# A nanobody interface with a gammaproteobacterial lipoprotein

## The starting interface

The starting design was a 115-residue nanobody that lay across helices, strands and loops of its target, a lipoprotein from Gammaproteobacteria.

Target sequence: MEQESIVYGCIKDLSSNPGDVSRRQNNRNAMLALPKSEEWPYLCQEMFSIPELEVNAEAYLSDVMHFGASYKAIEYEWNNWIEKFEALLNQMYWVSAVVHLETELYGTHTFTWESRNNGHTPGAGIHKVHCEWTQENAFVR

Starting nanobody: QLQLVESGGGLVQAGGSMRLSCAASRNIDDLFMGWHRQAPGKQRELVAKIDDDVANYADSVKGRFTISRDNTKNTVYLQMNSLKVEDTAVYYCAALDKTTARFYWGQGTQVTVSS

Backbone model:
Amino acid sequence: MEQESIVYGCIKDLSSNPGDVSRRQNNRNAMLALPKSEEWPYLCQEMFSIPELEVNAEAYLSDVMHFGASYKAIEYEWNNWIEKFEALLNQMYWVSAVVHLETELYGTHTFTWESRNNGHTPGAGIHKVHCEWTQENAFVR
Amino acid sequence: QLQLVESGGGLVQAGGSMRLSCAASRNIDDLFMGWHRQAPGKQRELVAKIDDDVANYADSVKGRFTISRDNTKNTVYLQMNSLKVEDTAVYYCAALDKTTARFYWGQGTQVTVSS
Repeated sequence: MEQESIVYGCIKDLSSNPGDVSRRQNNRNAMLALPKSEEWPYLCQEMFSIPELEVNAEAYLSDVMHFGASYKAIEYEWNNWIEKFEALLNQMYWVSAVVHLETELYGTHTFTWESRNNGHTPGAGIHKVHCEWTQENAFVR
Repeated sequence: QLQLVESGGGLVQAGGSMRLSCAASRNIDDLFMGWHRQAPGKQRELVAKIDDDVANYADSVKGRFTISRDNTKNTVYLQMNSLKVEDTAVYYCAALDKTTARFYWGQGTQVTVSS
């Protein structure tokens, strides 16, 4: 018997200055270092929008790298998934990240990482996450 | 690390009542806590959850089951009333650590409702 889990969200960083794409280049490289396939639970390149360097040369307000995948009951291996995701975040520049875990049987959890004004830098470690829990299917009138 | 230990399960006749307990190995203030169950041949399903004093229930148990917590004893309870044969399952305590995004599961306790 199979239960679907949907994981999606985004990683957000400050936009690069015109002519200086070093943050964007680093983040692109970290995401390109993800495997194309791996041992369960998967955290793979194909899940992510990996931006091209030239596109972000314009003055966007922020860089947004979104992702999403459908898993078979990922909530039972969630700790391993989070460990892989936080390892990725630790290699990147970012100001915030959000992950939504939607499950058929366990409700929806939203995990948020926030960094201080200067943002996270590669290798700084992951200190804090905030989690909210919503049971969408439990509401009955 | 967190350990969850369920107790209170057993055999009960339909229409009866039973109370399950889940003792946590540490303070539960920063945990979402809940009960899940798995009937033979079925997927594990959420039964009830509690965040602070706000509780939510699966439709199949609303009005019959009550989840509560006692932070001084690091324990969450599930009071099950008006039990039905279809409530027969292994009941698992679960916790989500709000500060690390990690889930923890107990070993489960069997509840069997006979007609």

Nothing was measured in the laboratory: all structures and outcomes came from computational prediction. Residues are numbered sequentially along each chain, not by an antibody scheme.

The binder's CDR3 bridged a helix and the neighbouring strands. Its Ala101 sat against target Ile82, Phe111 and Val129, its Arg102 formed a salt bridge with target Glu86, and its Phe103 lay against a patch including target Glu75 and Trp78. In CDR1, Phe32 covered target Cys131, Glu132 and Trp133, while the framework met target Tyr76, Tyr106 and the amino terminus. All mutations below were in the binder.

## CDR2 and the tip of CDR3

Round 1 combined L31V, V54M and A55I, which pushed predicted binding upward. None of these positions had held a steady contact. Binder Val31 still had none, but Met54 now rested on target Trp133 and Gln135, and binder Ile55 grazed the latter. Binder Asn56 also reached target Tyr106 and Trp133, and binder Arg44 gained a backbone hydrogen bond to target Gln3. Methionine's long, flexible side chain plausibly suited the aromatic surface, although its contribution was not isolated. All three mutations were carried forward.

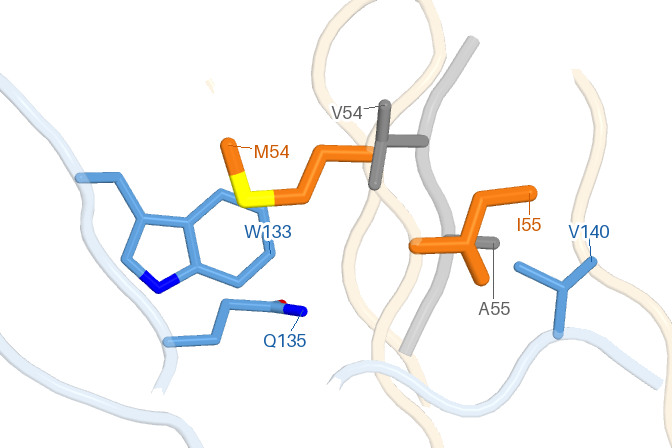
V54M and A55I near target Trp133 and Gln135, with the old binder laid onto the new pose, old side chains gray, new ones orange and target residues blue. Dashes in these pictures mark polar contacts in a single prediction; the description keeps to bonds found in a majority of the models.

In round 2, D51N, T100S and A101P gave a loss of predicted affinity. Binder Asn51 stayed on target Trp133, binder Ser100 remained peripheral, and binder Pro101 extended to target Trp113 and Val129. New hydrogen bonds appeared elsewhere, but the one to target Gln3 disappeared. No single mutation could be blamed, and none was kept.

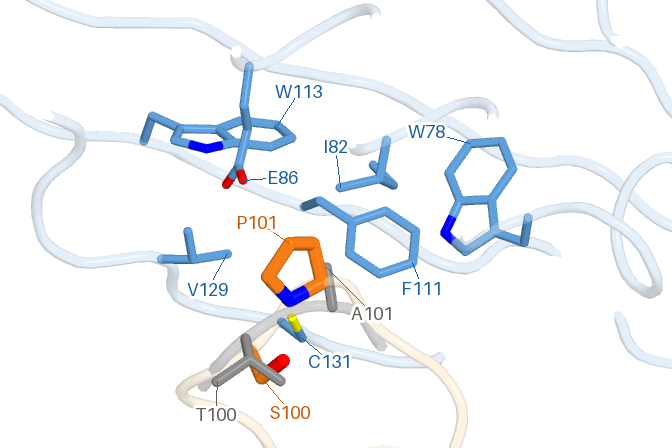
A101P and T100S near target Ile82, Trp113, Val129 and Cys131.

Round 3 added A101P alone, which was expected to make binding weaker. Proline kept alanine's contacts with target Ile82 and Phe111 and added Val129, but lost the backbone hydrogen bond to target Trp78. Its ring restricts the backbone, which may have been awkward in this version of the loop. Alanine stayed.

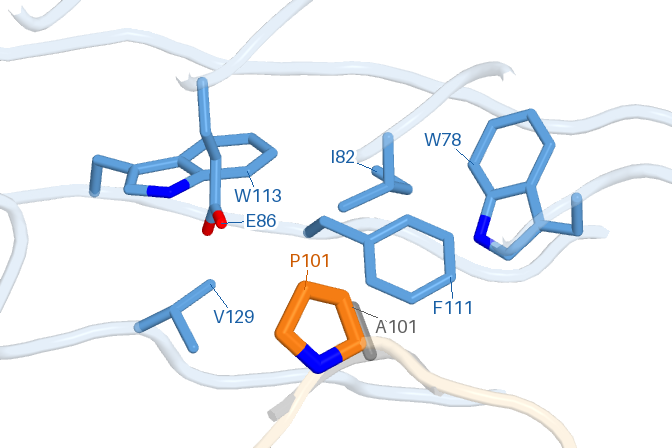
A101P among target Trp78, Ile82, Phe111 and Val129.

## The binder loops along the target strands

The F32A variant of round 4 was predicted to be less able to bind. Phenylalanine had spanned target His109, Cys131, Glu132 and Trp133, whereas alanine reached only Trp133. The pose shifted, and binder His36 lost its hold on target Tyr76. A methyl group apparently could not replace the broad ring, and the mutation was dropped.

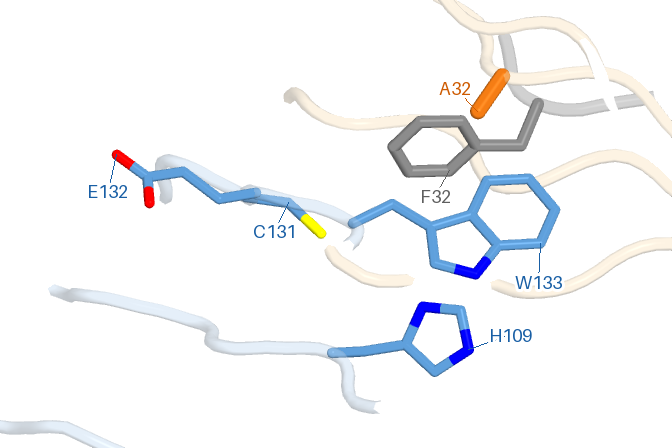
F32A beside target His109, Cys131, Glu132 and Trp133.

With N56V and A101P in round 5, modelled binding came out about equal to that of the best design so far. Binder position 56 exchanged target Tyr106 for Gln135 while keeping Trp133, and the proline again lacked the bond to target Trp78. Since A101P alone had been unfavorable, valine may have compensated for it. The pair was not adopted.

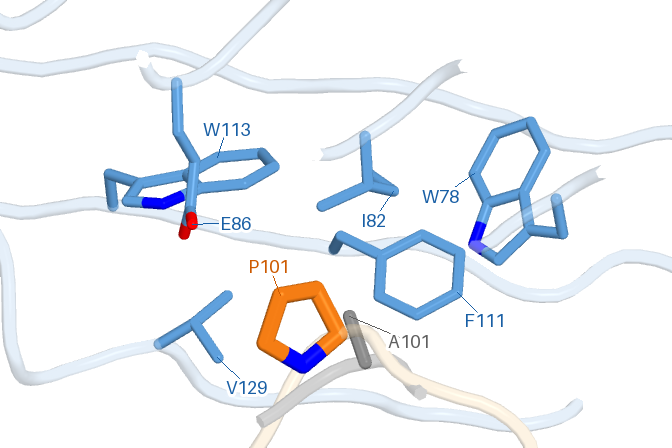
A101P near target Trp78, Ile82, Phe111 and Val129.

Round 6 introduced D97M, and computed affinity matched the best design so far. Neither side chain touched the target steadily, which probably explained why removing the charge mattered little. Aspartate was retained.

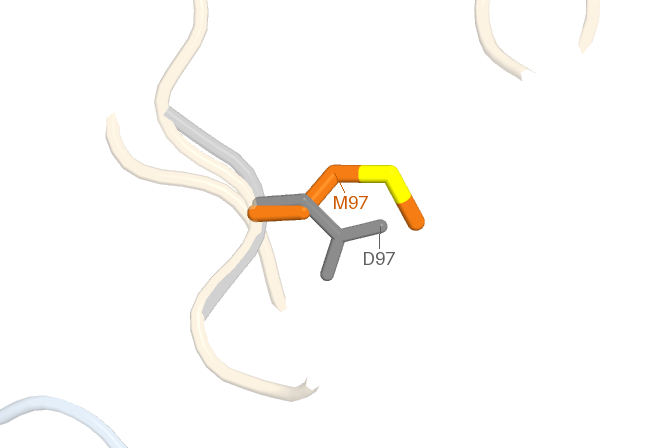
D97M, with no target residue close enough to be drawn.

In round 7, D51N, D97M and A101P pushed predicted binding downward. Binder Asn51 still met target Trp133, binder Met97 brushed target Cys131, and the proline preserved the bond to target Trp78. However, binder His36, Arg44 and Lys49 lost their hydrogen bonds to target Tyr76, Gln3 and His109, respectively. The cost may therefore have arisen away from the mutated sites. The set was discarded.

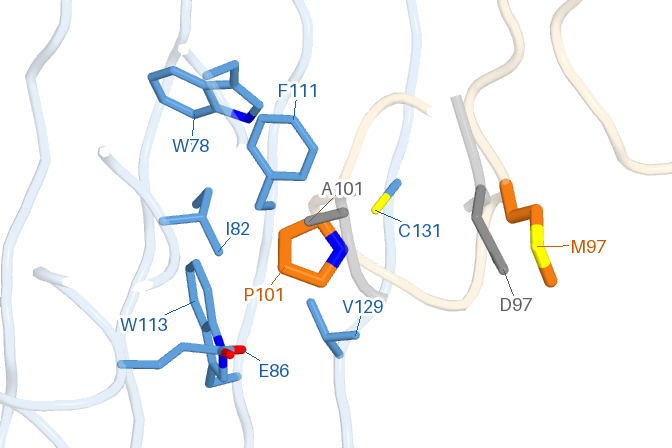
A101P and D97M with target Trp78, Phe111, Trp113 and Cys131.

Round 8 tested A101R and gave a large loss of predicted affinity. The variant could not be placed reliably on the target, so its contacts were unknown. Alanine had nestled against target Ile82 and Phe111, a hydrophobic site probably ill suited to a long, charged side chain, and it was kept.

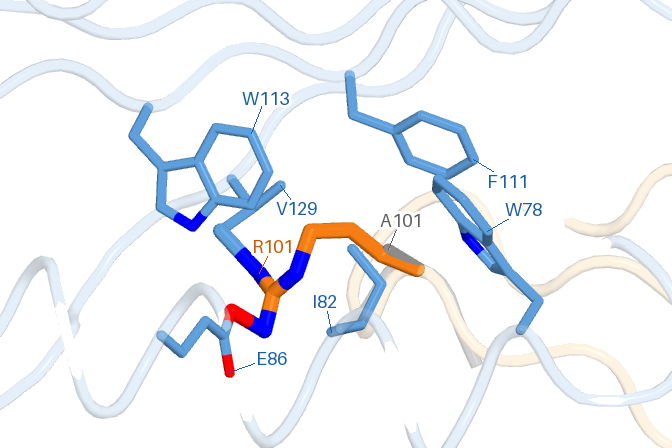
A101R with target Trp78, Ile82, Glu86 and Phe111.

Adding F32W in round 9 was expected to weaken binding. Tryptophan retained target His109, Glu132 and Trp133 but not Cys131. Binder His36 also parted from target Tyr76, and binder Ala101 from target Ile82. Aromatic character alone seemed insufficient, perhaps because the larger ring altered how the nanobody sat. Phenylalanine remained.

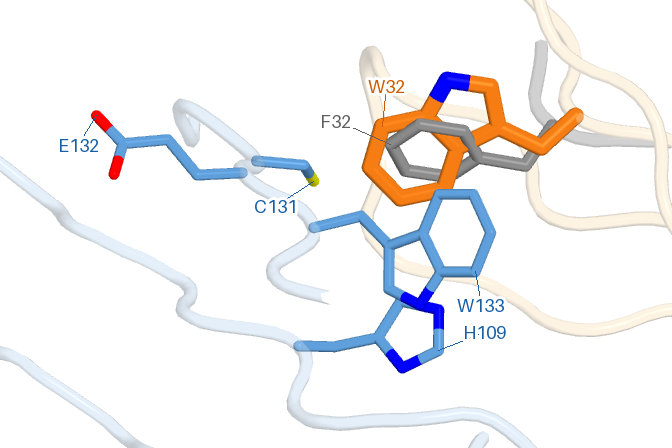
F32W beside target His109, Cys131, Glu132 and Trp133.

In round 10, F32A with T99D was predicted to leave the nanobody less able to bind. Binder Ala32 had no persistent contact, while Asp99, like the threonine before it, only skimmed target Val129. The result resembled that of F32A alone and revealed little about aspartate. Neither mutation was kept.

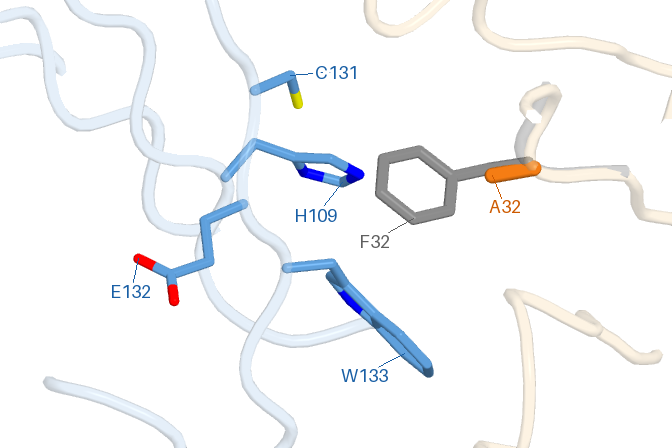
F32A near target His109, Cys131, Glu132 and Trp133.

## Around target Trp133 and Val129

With N56V and T100S in round 11, modelled binding came out stronger than for the best design so far. Binder Val56 kept asparagine's contacts with target Tyr106 and Trp133 and added Gln135. Binder Ser100 lightly touched target Val129 and no longer reached Ile82. A compact hydrophobic side chain plausibly suited the aromatic patch beside CDR2, consistent with round 5, but serine could also have contributed. Both mutations were carried forward.

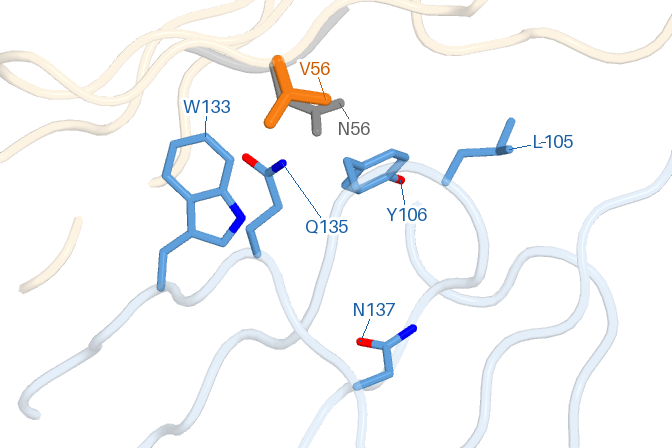
N56V near target Tyr106, Trp133 and Gln135.

Round 12 introduced F32A, D51N and T99D, and computed affinity fell far below the best design so far. Binder Ala32 scarcely reached target Trp133, although binder Asn51 maintained its contact there. In the current design, binder Thr99 lay against target Lys128 and shared a backbone hydrogen bond with target Val129; aspartate kept only a glancing contact with Val129. Loosening CDR1 and CDR3 together may have compounded the cost, and the variant was set aside.

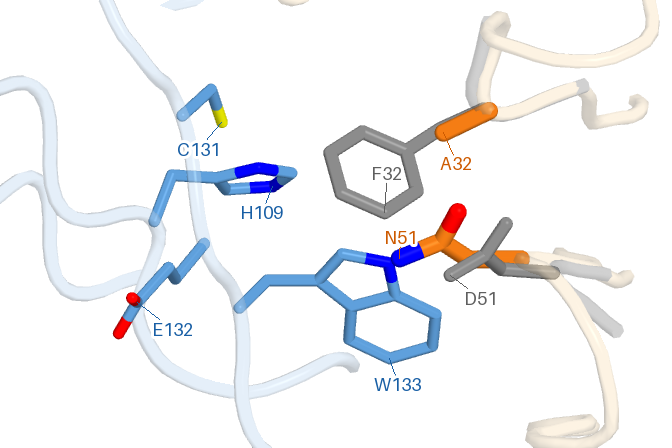
F32A and D51N with target His109, Cys131, Glu132 and Trp133.

In round 13, A101P moved predicted binding neither up nor down. Unlike in round 3, proline preserved the backbone bond to target Trp78, and it also reached Trp113. Its effect thus seemed to depend on the surrounding sequence, now including binder Val56 and Ser100. With no advantage, it was not adopted.

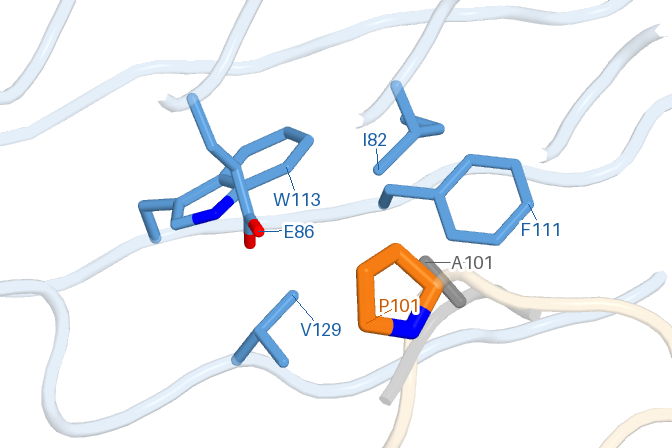
A101P among target Ile82, Phe111, Trp113 and Val129.

Round 14 applied F32A and T99D to the same design, with a loss of predicted affinity. Binder position 32 lost steady contact, and position 99 lost its backbone pairing with target Val129. CDR2 also gave up some contact with target Tyr106 and Gln135. The decline was smaller than in round 12, suggesting that D51N had added to the cost there. The pair was discarded.

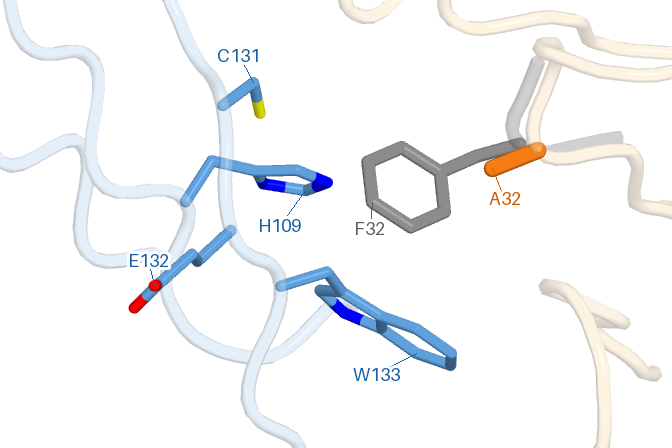
F32A with target His109, Cys131, Glu132 and Trp133.

## The target helix and adjoining strands

Adding V56I, A101Y and F103N in round 15 was expected to make binding much weaker. No dependable pose emerged, so contacts could not explain the result. By analogy with arginine, tyrosine may have been too bulky for binder position 101, but its effect was not isolated. None of the mutations was kept.

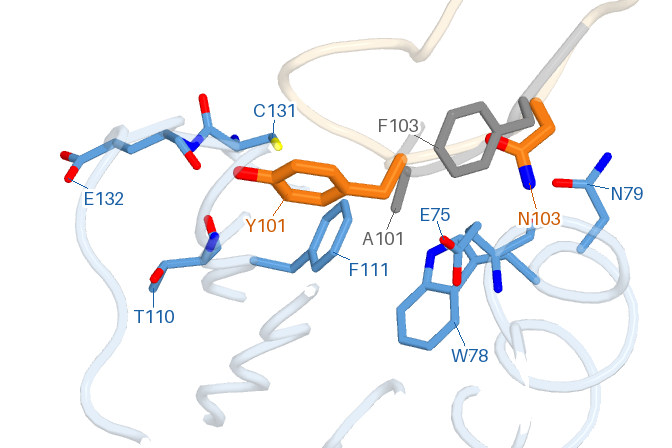
A101Y and F103N, laid onto the earlier design's pose, near target Glu75, Trp78, Asn79 and Phe111.

The F32A and A101P variant of round 16 was predicted to be far less able to bind. Proline made the same contacts as in round 13, whereas binder Ala32 only grazed target Trp133. Binder Val56 left target Tyr106, and binder Leu96 left target Phe111. Because proline alone had been tolerated in this design, the missing ring was the likelier cause, possibly aggravated by the pairing. The variant was dropped.

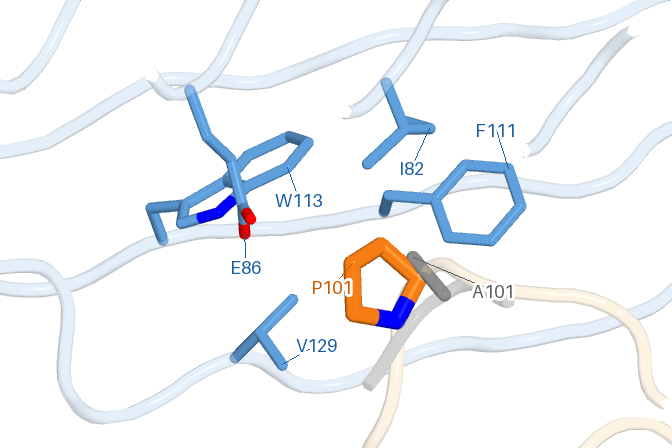
A101P beside target Ile82, Phe111, Trp113 and Val129.

With F103N alone in round 17, modelled binding came out stronger than for the best design so far. Phenylalanine had leaned on target Glu75 and Trp78. Asparagine instead formed a hydrogen bond to the backbone of target Glu75, while the backbone bond to target Asn79 persisted. A small amide apparently suited this part of the helix better than a ring, which also suggested that F103N had not by itself caused the loss in round 15. It was carried forward.

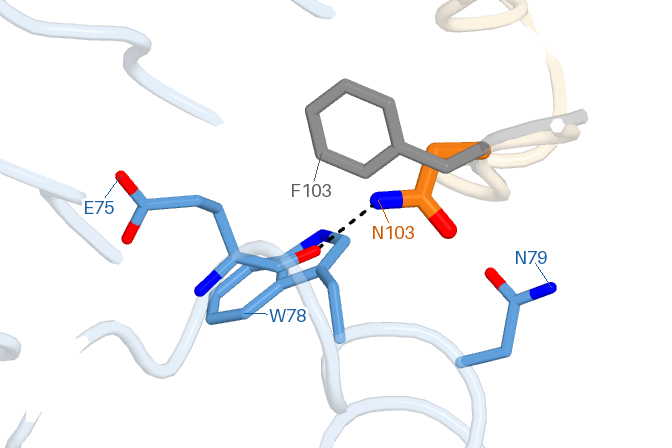
F103N beside target Glu75, Trp78 and Asn79.

Round 18 introduced F32V, M54V and V56N, and computed affinity decreased sharply relative to the best design so far. Binder Val32 retained only target His109. The restored binder residues Val54 and Asn56 both met target Trp133 and Gln135, but the asparagine did not reach target Tyr106. Reduced hydrophobic coverage from CDR1 and CDR2 together was a plausible cause, and the set was rejected.

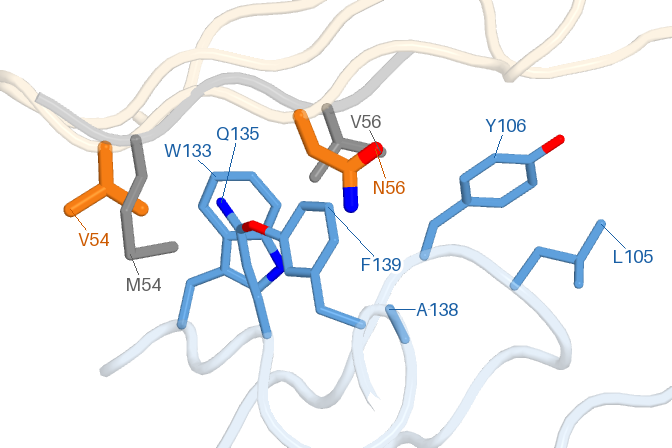
V56N and M54V near target Tyr106, Trp133 and Gln135.

## The interface as a whole

The best design overall came from round 17 and carried L31V, V54M, A55I, N56V, T100S and F103N. It was predicted to bind far better than the starting nanobody, with a confidently modelled interface.

Final nanobody: QLQLVESGGGLVQAGGSMRLSCAASRNIDDVFMGWHRQAPGKQRELVAKIDDDMIVYADSVKGRFTISRDNTKNTVYLQMNSLKVEDTAVYYCAALDKTSARNYWGQGTQVTVSS

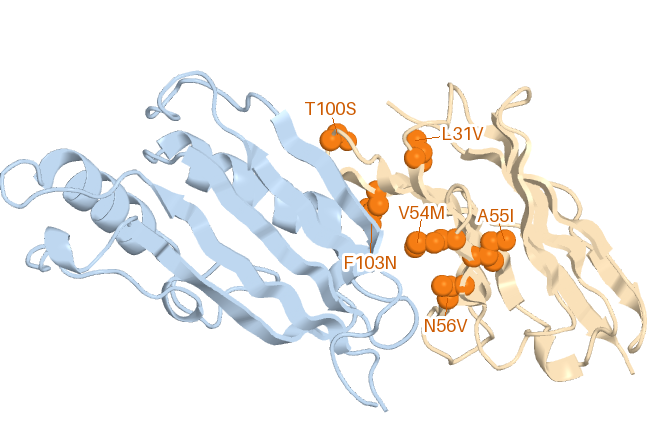
The final complex, with the target pale blue, the binder pale orange and side chains that differ from the start as orange spheres.

On the target's strands, the predictions favored phenylalanine at binder position 32, covering target His109 and Cys131 through Trp133. They also favored hydrophobic CDR2 side chains, Met54 and Val56, around target Tyr106, Trp133 and Gln135, although both arrived with other mutations. Along the helix, they favored a small alanine at binder position 101, against target Ile82 and Phe111, and a hydrogen-bonding asparagine at position 103.

Other contacts were present in both the starting and final designs but were never tested by mutation. These included binder Lys98 pairing with the backbone of target Cys131, binder Arg102 forming a salt bridge with target Glu86, and the framework resting on target Tyr76 and Tyr106.

In the binder, the predictions argued against shrinking or enlarging Phe32 and against arginine, and probably other bulky residues, at position 101, where proline was at best neutral. D51N and T99D appeared only in unfavorable combinations, so the case against them was less direct. Overall, the predictions favored closely fitted hydrophobic side chains over the strands, together with backbone hydrogen bonds along the helix and the strand edge.